The target is an HPr domain-containing protein from Eubacteriales.

Target sequence: MKTVRISLNSIDKVKSFVNELVRYSDVDFDLVSGRYVIDAKSIMGIFSLDLSKPIDLNIHADDGEMEDILSHLAPYII

Starting minibinder sequence: SAEEEAIARRVLKQFEGEIDRHFSRARRLAMAGDEAGAGREFEALIKDFEEDPEAKKLSKEEQEITKRSLRLQHNLFIEVYRDYLAQ

The predicted pose of the binder on its target:
Amino acid sequence: MKTVRISLNSIDKVKSFVNELVRYSDVDFDLVSGRYVIDAKSIMGIFSLDLSKPIDLNIHADDGEMEDILSHLAPYII
Amino acid sequence: SAEEEAIARRVLKQFEGEIDRHFSRARRLAMAGDEAGAGREFEALIKDFEEDPEAKKLSKEEQEITKRSLRLQHNLFIEVYRDYLAQ
């Protein structure tokens, strides 16, 4: 598991972020904001968080997929 | 606006069980390519919210803000799965 800090502070970012994650059907992603932990592929879950602030993303992938995932998520990582 | 987003978050949390049920059904339908079915689940959610006695206790403004938030979320959801299925 690897954790990165991301910014989802616009609706366009939320859309494109979820577009990237749904491509990895066998990988689990968690968003953590304070004490809230939600499924990062859930648009409703994302809108339950305060998106004006940085959010932690937990990526439950093996080393083979991790490099690919991080490269596609680079626009959101801060 | 930030105030409208905070209102929507609070109301969505209050009604989360009902909302989760409808979005879960809509997600399964959209993943199977049934966008029209997902749309019907969304309309059913809006109707259930409008008819819910607890939702009727909210101000008219709070109800409209919440419905706009739900519409936005559904539209984004449909766009994501449309793009996914098109590849």

All structures and binding effects described here are computational predictions, not experimental measurements.

## Variant 1: R9Y+D83T

In the starting binder, Arg9 on helix 1 lies against target Ser48, Leu49 and Asp50, while Asp83 on helix 4 grazes target Lys15 and Asn19. Following R9Y+D83T, the binder is predicted to bind more weakly, so the starting design remains the incumbent, the best design so far. No reliable bound structure emerges to show which replacement is responsible.

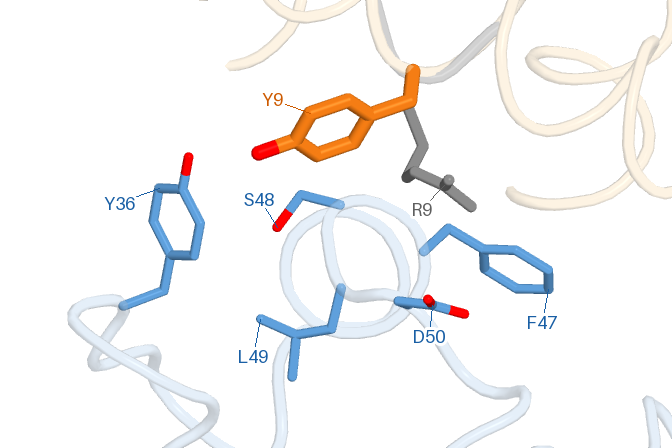
R9Y laid onto the starting pose near target Tyr36 and Phe47 to Asp50, with the old side chain gray, the new one orange and target residues blue. The close-ups each come from a single predicted structure, whose polar contacts are dashed; the discussion ignores those that don't recur across predictions.

## Variant 2: R9H+L72I

Arg9 changes again, together with helix 4 residue Leu72, which contacts target Ile11 and Phe47. Introducing R9H+L72I lowers the predicted affinity, and the pair is dropped. The binding mode is uncertain. Loss of arginine, shared with the previous variant, is a possible cause.

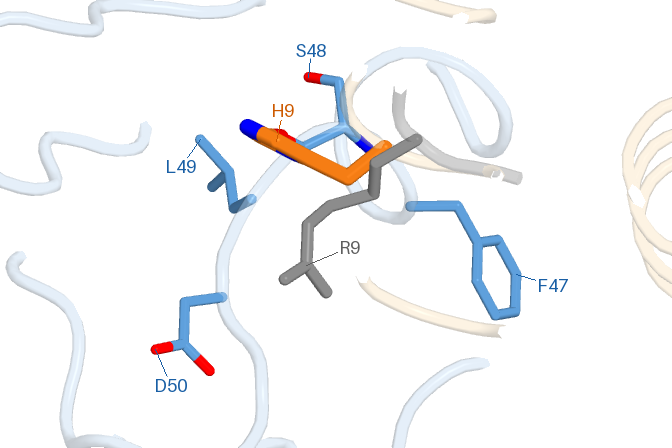
R9H beside target Phe47, Ser48, Leu49 and Asp50.

## Variant 3: L72M

Binder Leu72, facing target Ile11 and Phe47, is now replaced alone. Once L72M is made, the modelled interaction is strengthened, and this variant becomes the incumbent. Methionine keeps the same partners, so its flexible, unbranched chain may simply fit this hydrophobic patch better.

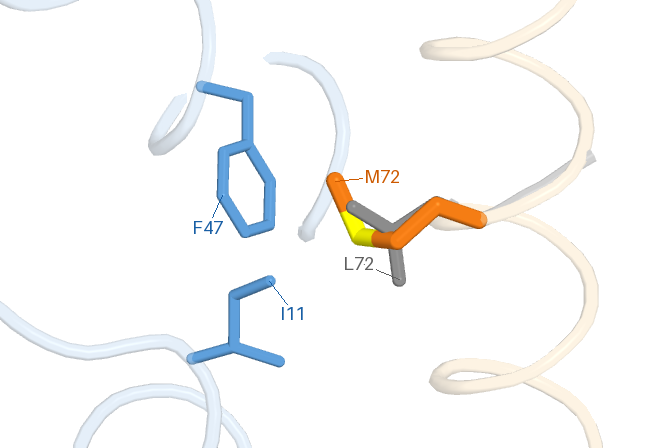
L72M with target Ile11 and Phe47.

## Variant 4: F77W

Phe77 on binder helix 4 makes only marginal contact with target Ile43. F77W pushes predicted binding sharply downward and is not kept. The complex cannot be modelled with confidence, but the larger indole ring may lack room at the interface or within the binder.

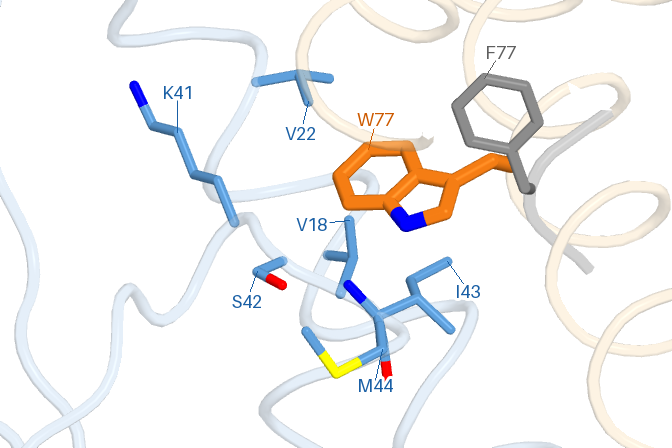
F77W among target Val18, Val22 and Lys41 to Met44.

## Variant 5: R9F+E79D

Binder Arg9 rests on target Ser48 to Asp50, and Glu79 on helix 4 forms a salt bridge with target Lys15. R9F+E79D is expected to give a far poorer binder than the incumbent, which stays. No dependable pose results. Phenylalanine removes a positive charge near Asp50, and the shorter aspartate may reach Lys15 less easily; either could contribute.

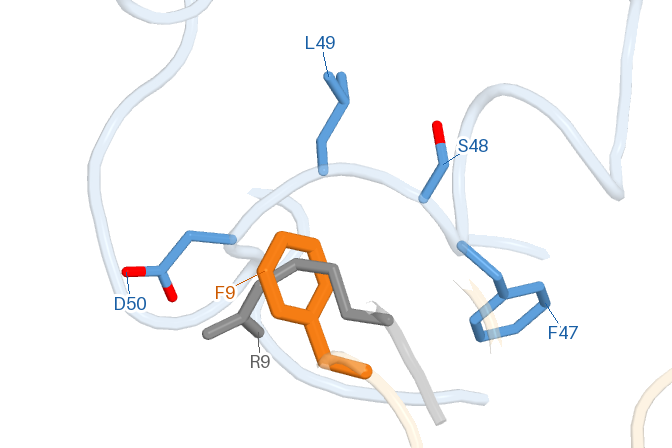
R9F near target Phe47 to Asp50.

## Variant 6: E16Y

Glu16 on binder helix 1 only brushes target Met44. By the model's reckoning, the E16Y variant is a much stronger binder, and it becomes the incumbent. Tyrosine lies across target Met44, Gly45 and Ser48. Its ring probably buries a largely uncharged surface that offers little to a carboxylate.

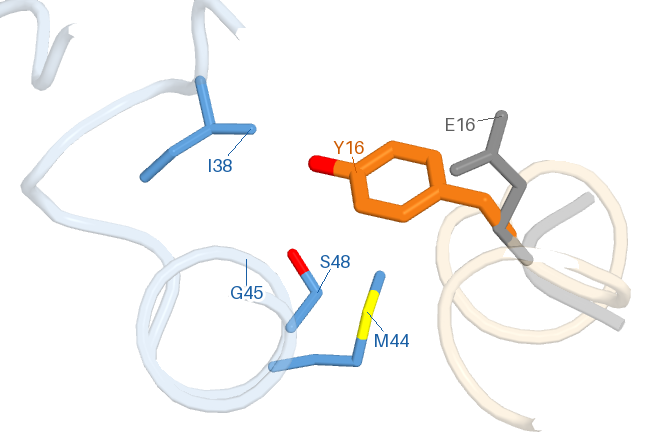
E16Y with target Ile38, Met44, Gly45 and Ser48.

## Variant 7: K13Q

Lys13, one turn earlier on the same helix, touches target Tyr36 and Ser48. Following K13Q, the binder is predicted to bind more strongly, and the replacement is carried forward. Glutamine forms a hydrogen bond to the Ser48 backbone, suggesting that a neutral amide suits this site better than a charged amine.

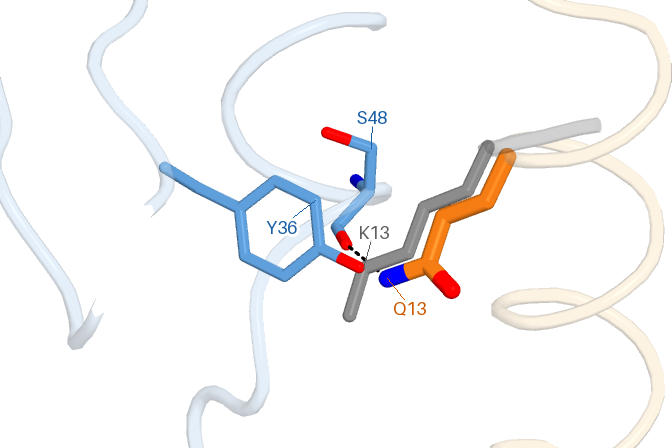
K13Q beside target Tyr36 and Ser48.

## Variant 8: Y16T

In the incumbent, Tyr16 covers target Met44 and Ser48. Introducing Y16T greatly lowers the computed affinity, so tyrosine stays. Threonine holds no consistent target contact, and binder Arg27 now presses against the like-charged target Lys41. The small side chain apparently cannot span the gap that the ring fills.

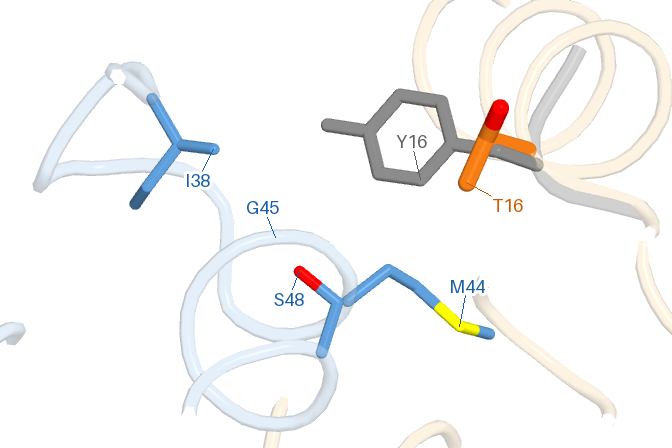
Y16T facing target Ile38, Met44, Gly45 and Ser48.

## Variant 9: V80L

Val80 on binder helix 4 sits against target Val18 and Val22. Once V80L is made, the predicted interaction is severely undermined, and valine is retained. Leucine contacts only Val18, and binder Tyr84 also loses Val22. The longer side chain may hold this end of the helix away from the target.

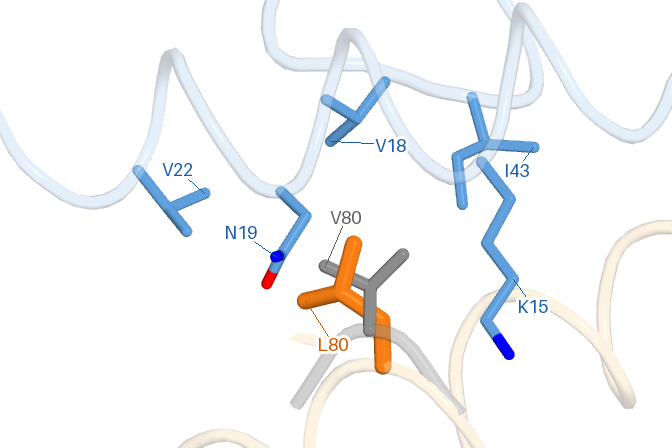
V80L among target Lys15, Val18, Asn19, Val22 and Ile43.

## Variant 10: R9H

The incumbent's Arg9 lies along target Ser48 to Asp50 and forms a salt bridge with Asp50. On its own, R9H drives predicted binding steeply downward and is discarded. Histidine touches Leu49 and Asp50 and hydrogen-bonds to the Ser48 backbone. Being shorter and mostly neutral, it probably cannot make up for the lost salt bridge.

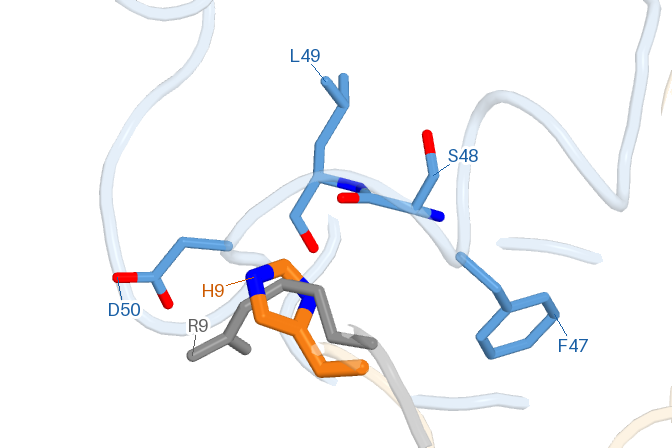
R9H alongside target Phe47 to Asp50.

## Variant 11: V80H

Binder Val80, in contact with target Val18 and Val22, is exchanged for a polar ring. V80H is expected to give a much poorer binder, leaving the incumbent unchanged. No trustworthy placement is obtained. Together with the leucine result, this suggests that the site has little room for anything larger than valine.

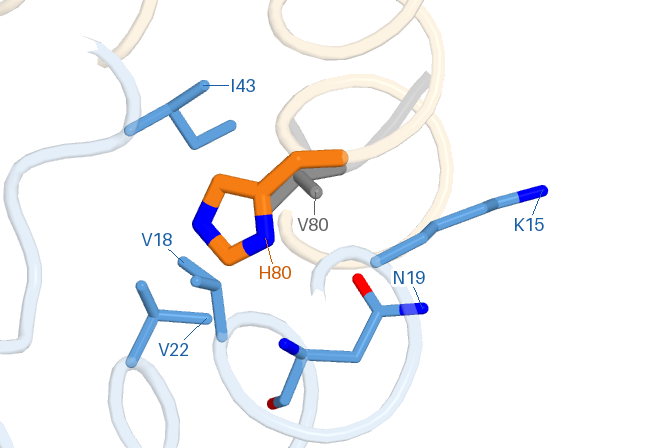
V80H laid onto the incumbent's pose near target Lys15, Val18, Asn19, Val22 and Ile43.

## Variant 12: Q73I+E79Q

On binder helix 4, Gln73 contacts target Ile43 and Phe47, and Glu79 pairs with target Lys15. The model rates Q73I+E79Q a stronger binder, and both replacements enter the incumbent. Ile73 adds target Met44 to its partners, while Gln79 trades the salt bridge for a hydrogen bond to Lys15. Elsewhere, binder Gln13 gains a hydrogen bond to target Tyr36, and binder Val80 reaches Ile43. A better hydrophobic match at position 73 is plausible, although neither replacement is tested alone.

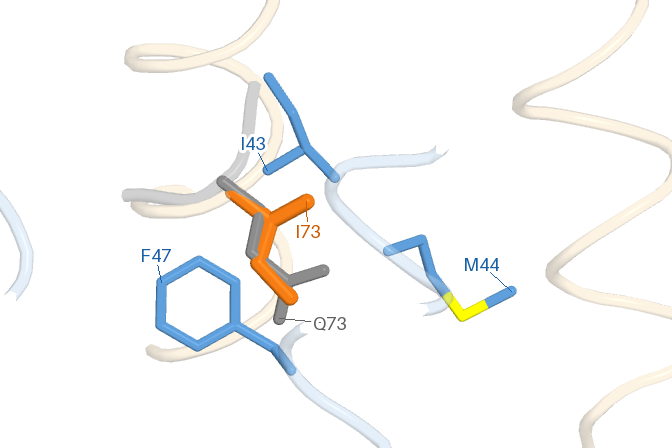
Q73I with target Ile43, Met44 and Phe47.

## Variant 13: I19V+I73E

Ile19 on binder helix 1 and Ile73 both touch target Met44, with Ile73 also meeting target Ile43 and Phe47. Following I19V+I73E, predicted binding is far weaker, and neither replacement is kept. The bound arrangement is unresolved. Burying a carboxylate among nonpolar residues is probably costly, and shortening residue 19 may add to the loss.

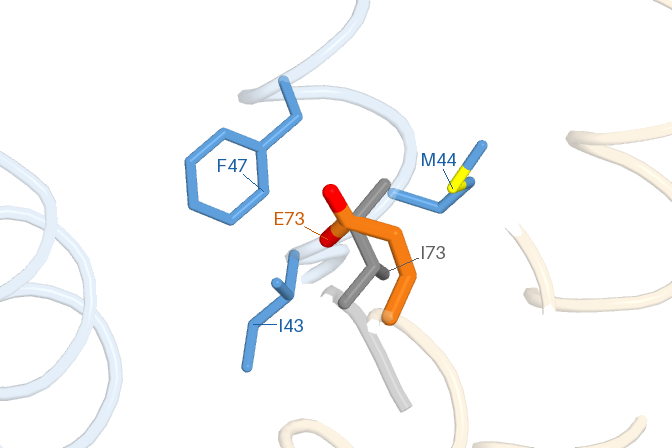
I73E facing target Ile43, Met44 and Phe47.

## Variant 14: L12A+F23W

On binder helix 1, Leu12 meets target Phe47 and Ser48, and Phe23 meets target Met44. Introducing L12A+F23W sharply lowers the predicted affinity, so the incumbent stands. No convincing complex is produced. Alanine could leave a cavity and tryptophan could crowd Met44, but their effects cannot be separated.

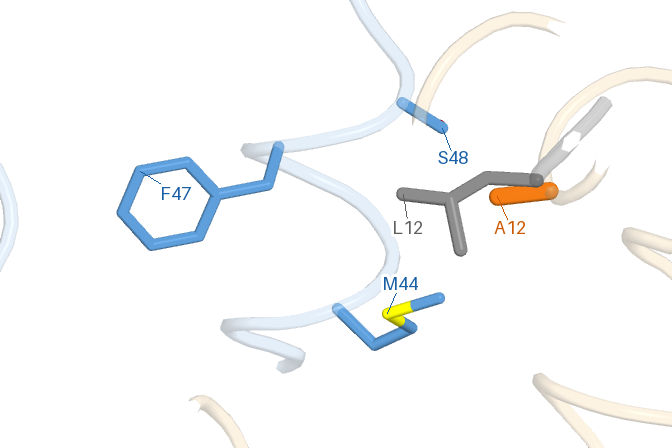
L12A near target Met44, Phe47 and Ser48.

## Variant 15: D20S+R27E

Further along helix 1, binder Asp20 touches target Met44, and binder Arg27 forms a salt bridge with target Asp39. Once D20S+R27E is made, the modelled interaction is weakened, and the pair is set aside. Ser20 only skims Met44, Glu27 scarcely reaches target Ser42 and Ile43, and binder Tyr16 loses target Ile38. Both the charge reversal and the reduced packing may matter.

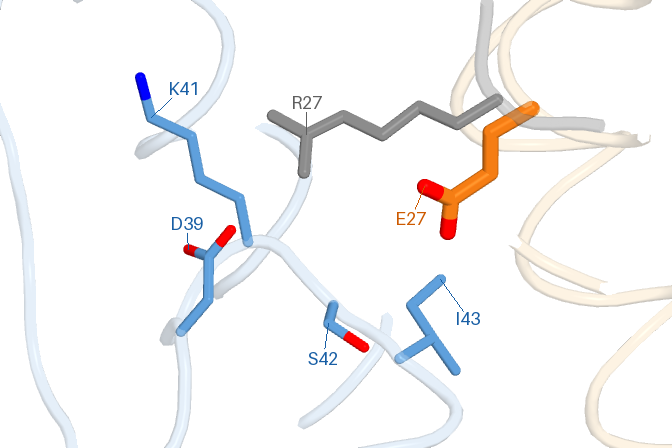
R27E with target Asp39, Lys41, Ser42 and Ile43.

## Variant 16: R9L

Binder Arg9, the salt-bridge partner of target Asp50, gives way to an aliphatic residue. R9L pushes computed binding far downward, so arginine stays. Leucine still contacts target Ser48, Leu49 and Asp50 but cannot form the ion pair. Binder Leu12 shifts from Ser48 to target Met44, and binder Gln13 loses target Tyr36. Packing alone thus appears insufficient at position 9.

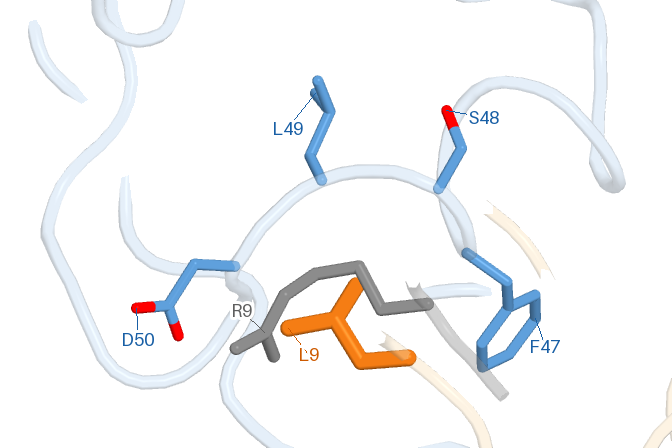
R9L beside target Phe47 to Asp50.

## Variant 17: D20E+F77L

Binder Asp20 rests on target Met44, while binder Phe77 lies at the fringe of target Ile43. D20E+F77L is expected to give a better binder and becomes the incumbent. Glu20 keeps Met44 and adds a hydrogen bond to target Ser42, whereas Leu77 remains peripheral. Binder Arg27 gains a hydrogen bond to the backbone of target Lys41, and binder Val80 loses Ile43. Glutamate's longer reach may explain the gain, though a contribution from Leu77 cannot be excluded.

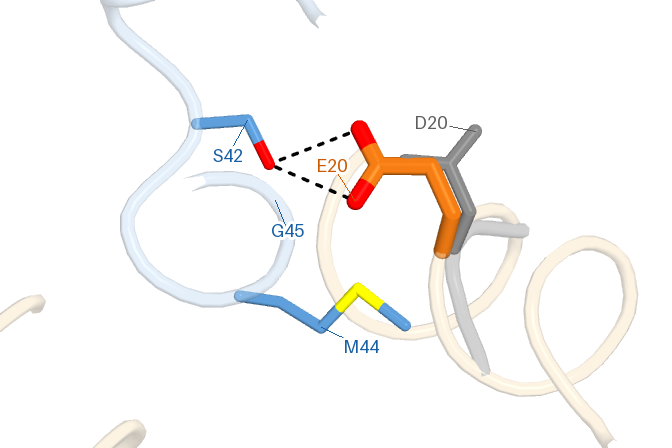
D20E with target Ser42, Met44 and Gly45.

## Variant 18: R9H+I73R

Binder Arg9 pairs with target Asp50, and binder Ile73 covers target Ile43, Met44 and Phe47. By the model's reckoning, R9H+I73R is a much weaker binder, and it is not adopted. His9 contacts only target Ser48, bonding to its backbone, and Arg73 loses Met44. Binder Leu12 and Gln13 also lose contacts. A new salt bridge from binder Asp83 to target Lys15 apparently cannot offset these losses and the charge placed on a hydrophobic patch.

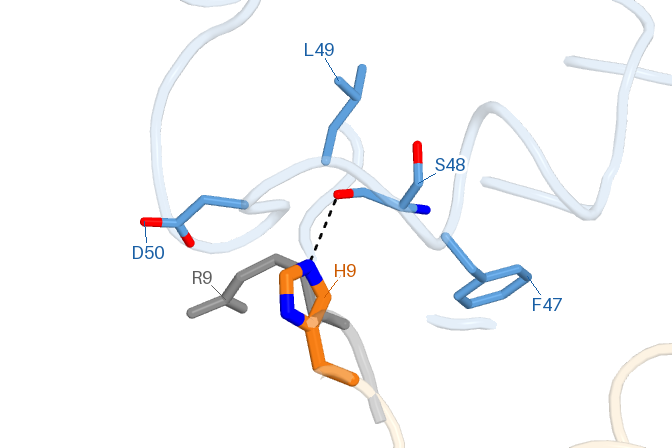
R9H in this variant, with target Phe47 to Asp50.

## Variant 19: R9K+Q79Y

Binder Arg9 spans target Ser48 to Asp50, and binder Gln79 leans on target Lys15. Following R9K+Q79Y, the binder is predicted to bind more weakly, and the incumbent is retained. Tyr79 still touches Lys15, while Lys9 keeps Ser48 and Leu49 but loses Asp50. Arginine's reach and geometry may therefore matter beyond its charge, although the tyrosine could also contribute.

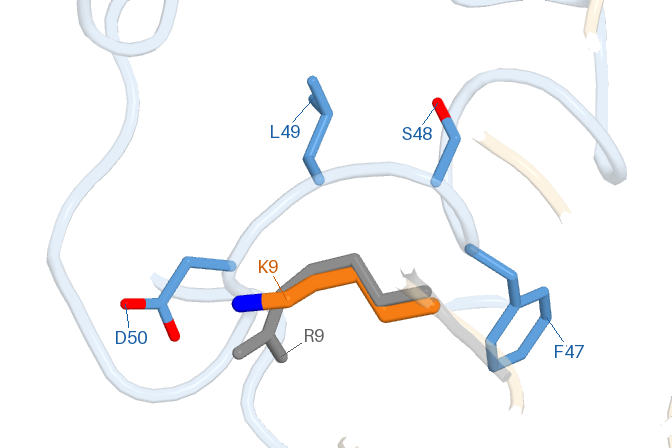
R9K near target Phe47 to Asp50.

## The best design and the target's preferences

Variant 17 is the best overall and is predicted to bind far better than the starting design. It carries K13Q+E16Y+D20E+L72M+Q73I+F77L+E79Q.

Final sequence: SAEEEAIARRVLQQFYGEIERHFSRARRLAMAGDEAGAGREFEALIKDFEEDPEAKKLSKEEQEITKRSLRMIHNLLIQVYRDYLAQ

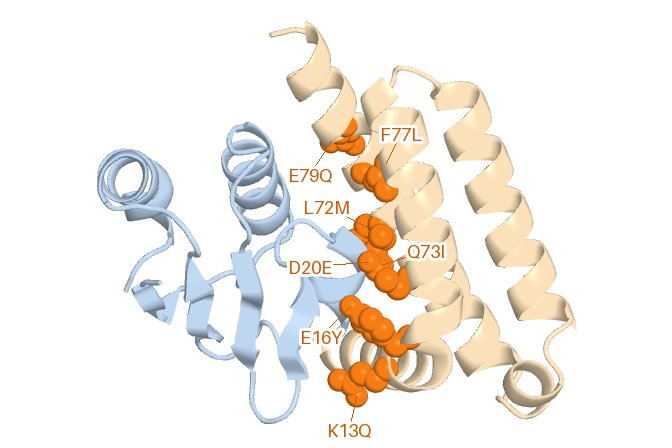
The final complex, with the target pale blue, the binder pale orange and side chains that differ from the start as orange spheres.

The predictions favor a binder whose helices 1 and 4 cover target Ile11, Ile43, Met44 and Phe47 with hydrophobic side chains. Binder Leu12, Tyr16, Ile19, Phe23, Met72, Ile73 and Leu76 form this surface, with the clearest evidence for tyrosine at 16 and methionine at 72. Target Val18 and Val22 appear to need a compact nonpolar residue such as valine at binder position 80, with binder Tyr81 and Tyr84 also meeting Val22.

Around this core, the predictions favor polar side chains that reach specific target partners: arginine at position 9 for Asp50, and glutamine at 13 for Tyr36 and the Ser48 backbone. Glutamate at 20 for Ser42, arginine at 27 for Asp39 and glutamine at 79 beside Lys15 have support only from paired replacements. The modelled results argue against replacing binder Arg9, shrinking Tyr16, enlarging Val80 or placing tryptophan at 77 and, less directly, against trimming Leu12 or putting either charge at position 73.